# Substitutions in a minibinder against a Brevundimonas BLUF protein

The target was a BLUF domain-containing protein from an unclassified Brevundimonas.

Target sequence: MYRLIYVSDARGAAGANLFVLADILGASERNNRRDRLSGVLVQHDGRFLQQLEGARVDLDRLMGRLRVDPRHGDIRVLHDAPIAARTMHWPMAHPPLTPALKAFMIAPDPAIGAARVPEMLREAAAALPAAA

Starting minibinder: DDDDDDYFVNADGKKVKVTKKLNKKLEKHIKKILKKVKKYAKTEEEILKLVKKELKKFLKENGKKEIFNEKLLMVIYYAILEELAEQ

This is the structural model for those sequences.
């Protein structure tokens, strides 16, 4: 079981069109459910921030798809390491932004990403219903 | 298709055109929804119901009724909740 955290630039319509964002979220939920991945995605200031949990091979396949997706640019992996157990169970969650997340996404600092991003996303996800 | 790769895939797997112009109309409509929410809705349940009603109305008026889905609703709903919390 691995956790992967990345930041990317939202290119073209993905950063500016709400319908396109909703389509990305829907497709990601379907794909992650199929591949037994858990994910949380937020978008702010023309950037995506995502935390993913799942098996090594499934994460690698997902990242391969993202790297060729024209809606993402300049993917920067902030963290990719083993975890003892899954801590998220949504195939794709898109929680409301908090001030902490907004501040981080305006100026992402790789030095604090692994330690702070899981906590910031957990705080934001507290507004979501429990995973079924 | 001539529309700069702006597509939404509906529940049946069909591509539906979602232009920059349509998105700008949606953004303007979201501002109207926010004003109604501030005036008429007291609870998160009432806010969600109002947002859902207004989104369905917007999509119908623009001939896009078939692209309504839960993710689009929640994107708009959470954008409104964020704006309310910044008051």

All structures and binding outcomes here were predicted computationally, and none was measured in an assay.

## F58Y and L72M

Binder F58, in helix 2, grazed target F19, while L72, in helix 3, rested against target F19 and A22. The F58Y/L72M variant was predicted to bind far worse than the starting design, the first baseline. It had no reliable placement on the target, so contacts could not explain the loss.

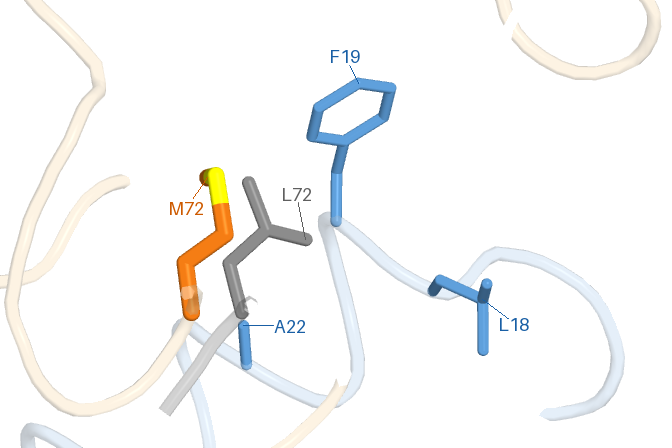
L72M near target L18, F19 and A22, with the old side chain gray, the new one orange and target residues blue. The close-ups each come from a single predicted structure, whose polar contacts are dashed; the discussion ignores those that don't recur across predictions.

## L72E and E86K

L72 lay against target F19 and A22, and E86, further along helix 3, formed a salt bridge with target K102. Under L72E/E86K, predicted binding was far worse. No dependable pose emerged. Burying a carboxylate against nonpolar residues and pairing two lysines were both plausible penalties.

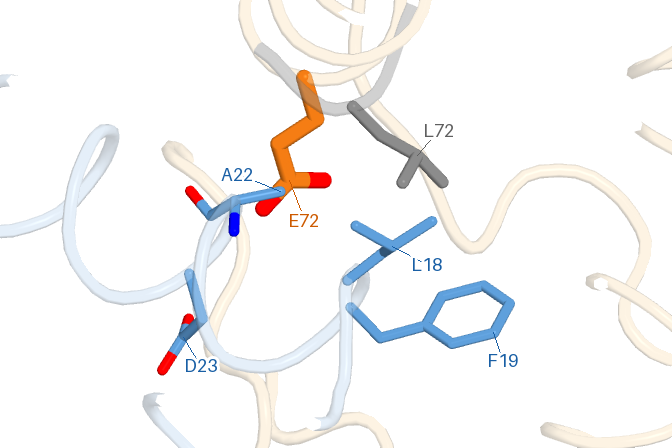
L72E laid onto the earlier pose, with target L18, F19, A22 and D23.

## I80V

I80, in helix 3, made no lasting target contact. With I80V, the binder was expected to bind about as strongly, and the baseline stayed. Valine also remained off the interface, which probably explained the tolerance despite small contact changes nearby.

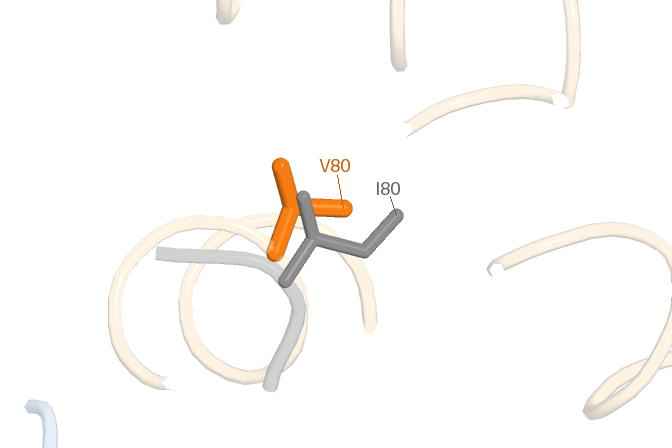
I80V, with no target residue close enough to draw.

## K20R and E86D

K20, in helix 1, brushed target N17, and E86 paired with target K102. For the K20R/E86D variant, predicted binding was essentially unchanged, so neither substitution was kept. Both preserved charge and contacts, and the shorter aspartate still reached target K102.

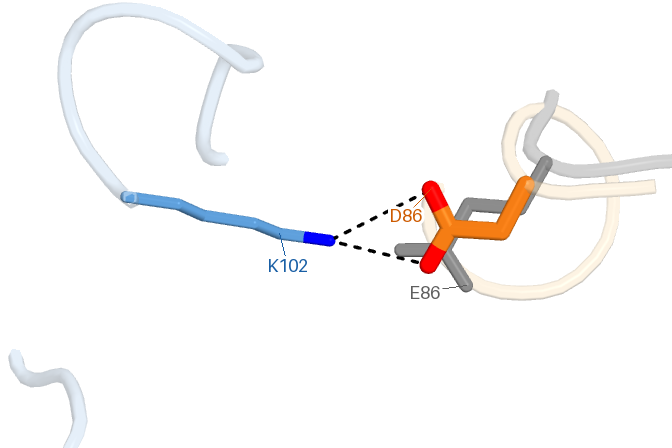
E86D beside target K102.

## Y78N

Y78, in helix 3, leaned on target P96 and L128. Under Y78N, predicted binding was far better, and this became the baseline. Asparagine hydrogen-bonded to the backbone of target H94 and P95 and nestled against P95 and P96. A small amide apparently suited this loop's backbone better than a bulky ring.

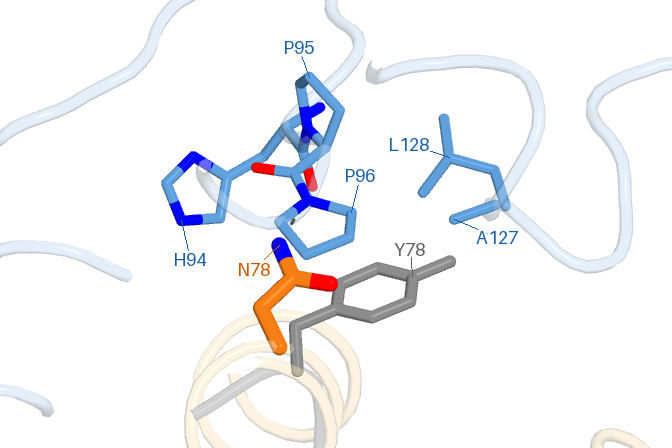
Y78N with target H94, P95, P96, A127 and L128.

## K20E and L26R

In helix 1, K20 skimmed target N17, and L26 touched target L18 and F19. With K20E/L26R, the binder was expected to bind far less strongly. E20 made no steady contact, and R26 retained only target F19. The pose shifted, detaching binder F8 and V9 from target D23. Placing a charge in the hydrophobic patch was a likely cause, though K20E may have contributed.

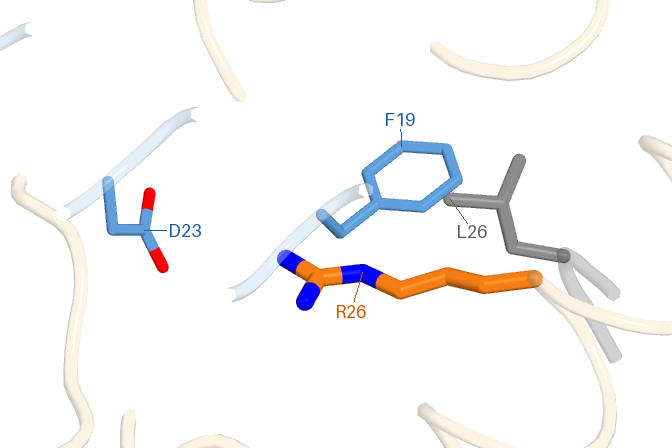
L26R with target F19 and D23, the old binder laid onto the new pose.

## I67L

I67, in a loop, contacted target F19. The I67L variant was predicted to bind about the same and was not kept. Leucine maintained the contact, suggesting that either aliphatic shape served here.

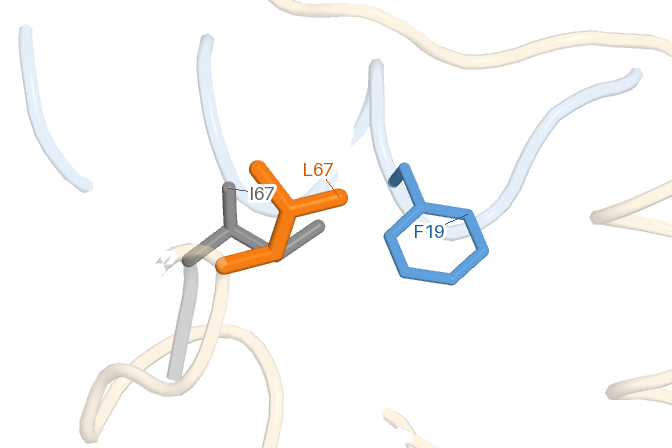
I67L beside target F19.

## Y7F and K71R

Y7, in strand 1, had no stable target contact. K71, in helix 3, touched target L25, formed a salt bridge with E29 and hydrogen-bonded to the M92 backbone. Under Y7F/K71R, predicted binding was worse. R71 kept those interactions and added target A22, while F7 reached target A13 and V20. However, binder F8 lost target A22 and D23, and V9 lost its backbone hydrogen bond to target D23. Disturbing the strand may have outweighed the gains.

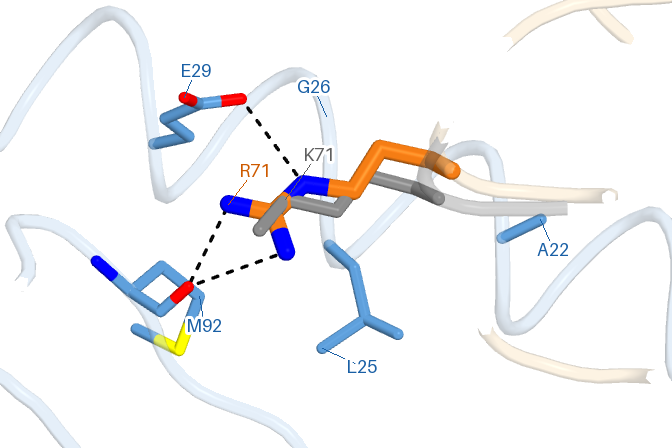
K71R with target A22, L25, G26, E29 and M92.

## D6F

D6, in the loop before strand 1, had no persistent target contact in this baseline. With D6F, the binder was expected to bind less strongly. The ring reached target V20 and D23, so added contact alone did not explain the result. It may have shielded that target aspartate from water.

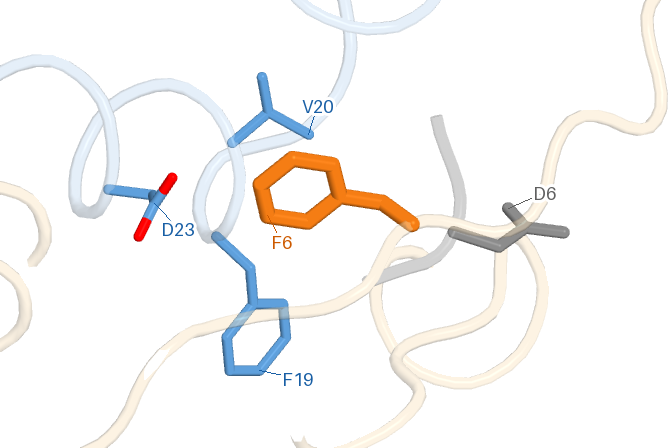
D6F with target F19, V20 and D23.

## V75F

V75, in helix 3, sat against target L18, L21 and A22. For the V75F variant, predicted binding was far worse. Phenylalanine lost target A22 and extended to L25 and H94, while binder N78 lost its hydrogen bond to target P95. The ring was probably too large, disturbing the neighboring polar contact.

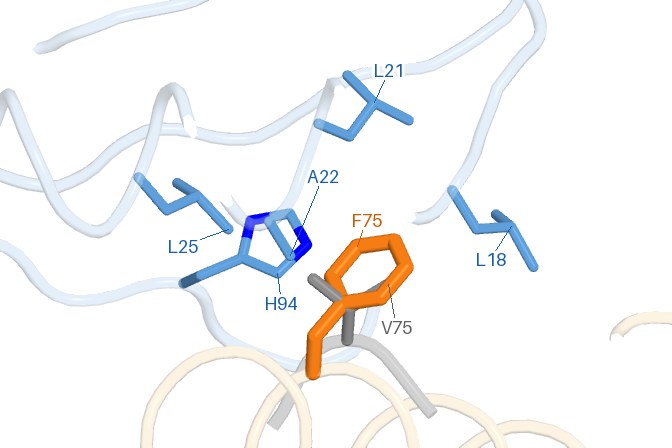
V75F with target L18, L21, A22, L25 and H94.

## V18A and L72K

Binder V18, in a loop, touched target F19 and made a backbone hydrogen bond to target N17. L72 covered target F19 and A22. Under V18A/L72K, predicted binding was far worse. The model found no convincing pose. Shrinking one hydrophobic side chain and charging another plausibly spoiled the pocket for target F19.

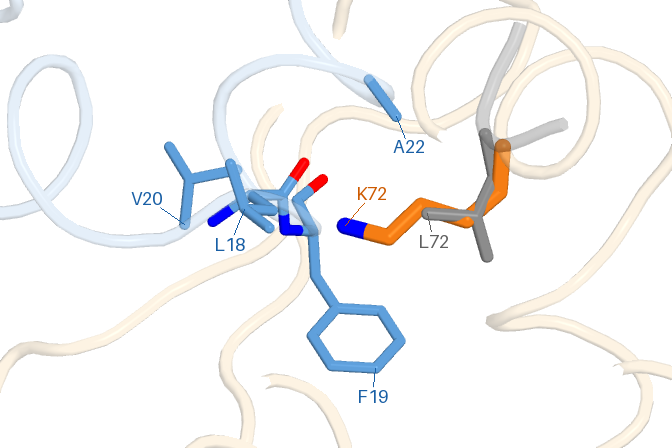
L72K laid onto the earlier pose, with target L18, F19, V20 and A22.

## D5S and L22F

D5, in the N-terminal loop, lightly touched target A13 and V20, and binder L22, in helix 1, met target F19. With D5S/L22F, the binder was expected to bind less strongly. S5 had no steady contact, while F22 still met target F19. Crowding by the larger ring was possible, but the contacts did not settle the cause.

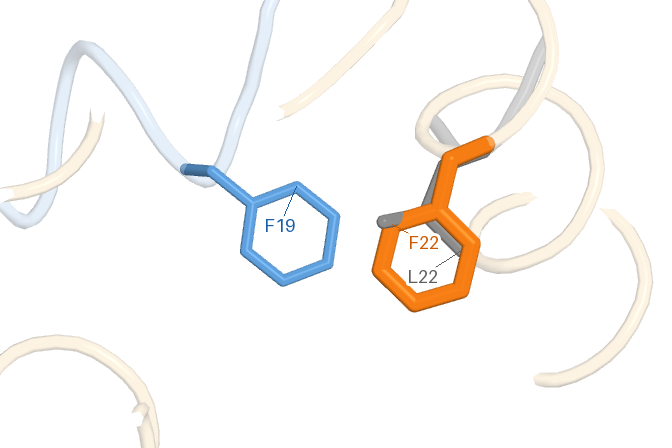
L22F beside target F19.

## L59F and L72I

L59, in helix 2, and L72 both bordered target F19, with L72 also touching target A22. The L59F/L72I variant was predicted to bind far worse. Both positions kept their contacts and I72 added target L18, but binder K71 lost its hydrogen bond to target M92. Extra bulk and altered branching may have distorted the fit around target F19.

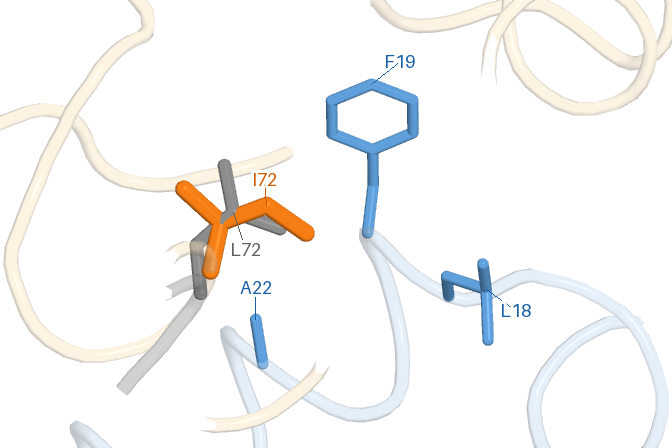
L72I with target L18, F19 and A22.

## N69S and K71F

N69, in a loop, made no consistent target contact, while K71 engaged target L25, E29 and the M92 backbone. Under N69S/K71F, predicted binding was better, and both substitutions entered the baseline. S69 stayed off the interface. F71 gave up the salt bridge and hydrogen bond but lay across target L25, G26, E29 and M92. An aromatic face may have suited the flat surface left by the glycine, although neither substitution was tested alone.

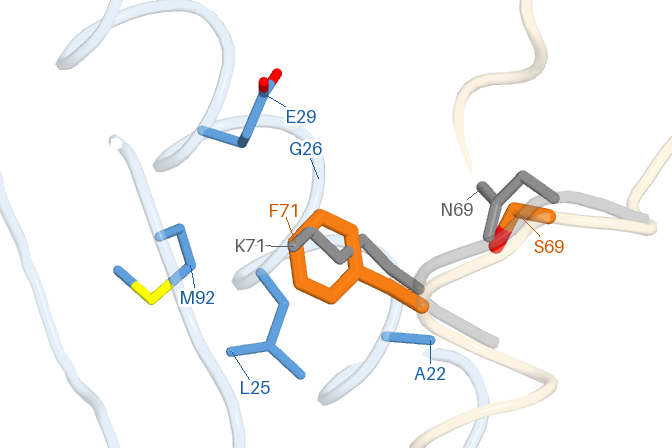
K71F and N69S with target A22, L25, G26, E29 and M92.

## V9T and K17L

V9, in strand 1, made a backbone hydrogen bond to target D23, and K17, in strand 2, had no lasting target contact. With V9T/K17L, the binder was expected to bind more strongly, and both were carried forward. T9 kept the hydrogen bond and L17 stayed off the target, so the contacts left the gain unexplained.

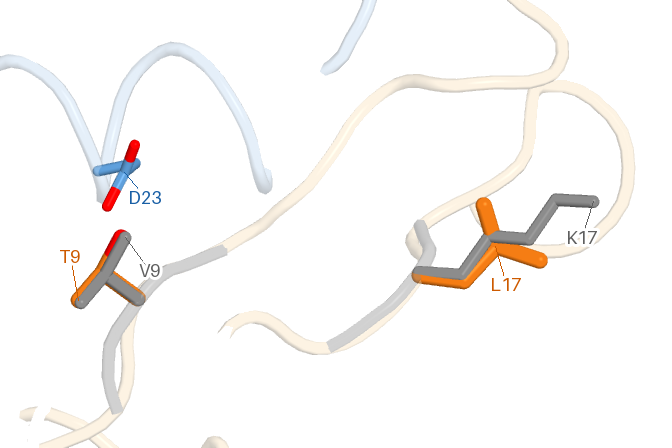
V9T and K17L with target D23.

## L72I and E82Q

L72 touched target F19 and A22. E82, also in helix 3, contacted target P96 and L97 and hydrogen-bonded to the L97 backbone. For the L72I/E82Q variant, predicted binding was worse. I72 retained its contacts, but Q82 lost target P96 and the hydrogen bond, and binder M74 lost target P129. Glutamine may have been a weaker hydrogen-bond acceptor, though isoleucine could also have been responsible.

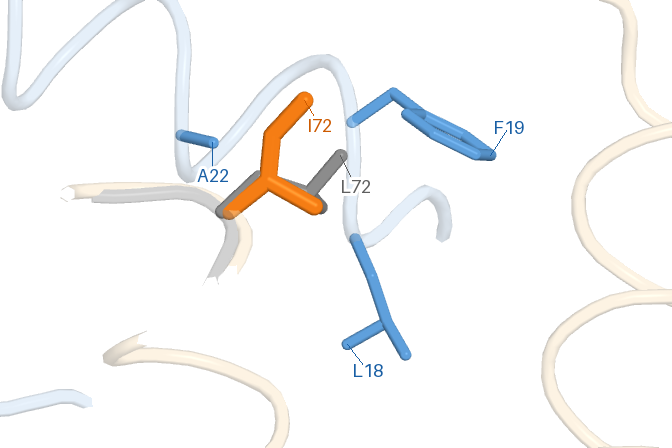
L72I with target L18, F19 and A22.

## The final design

The best design carried V9T, K17L, N69S, K71F and Y78N. It had a confidently modelled interface and was predicted to bind far better than the start.

Final sequence: DDDDDDYFTNADGKKVLVTKKLNKKLEKHIKKILKKVKKYAKTEEEILKLVKKELKKFLKENGKKEIFSEFLLMVIYNAILEELAEQ

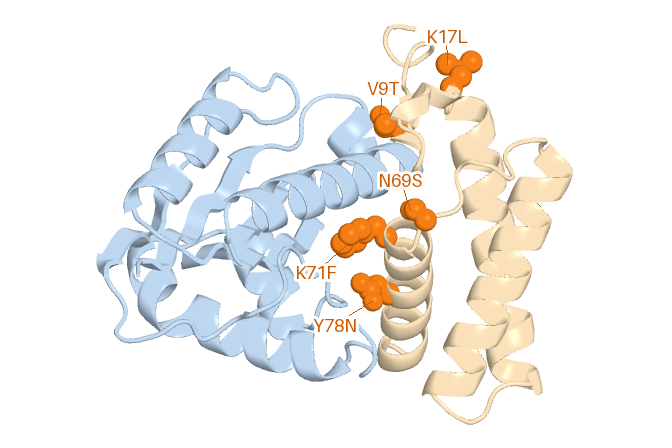
The final complex, with the target pale blue, the binder pale orange and side chains differing from the start as orange spheres.

## What the target wanted

The predictions favored an aliphatic pocket around target F19, built from binder V18, L22, L26, L59, I67 and L72. Leucine was tolerated at 67, but variants that added charge or aromatic bulk to this pocket fared worse. So did every variant replacing L72, though each carried a second substitution.

Along helix 3, the predictions favored a small hydrophobic residue at 75 and a small amide at 78 to bond with the target H94 and P95 backbone. They also favored phenylalanine at 71, tested alongside S69. The best design kept E82 at the target L97 backbone and an acid at 86 opposite target K102, where aspartate also served.

Elsewhere, binder N23 bonded to the backbone of target A16 and L18, and the backbone of binder residue 9 bonded to target D23. Variants that broke the latter bond had weaker predicted binding, as did those with phenylalanine at 6 or 75, despite their new contacts.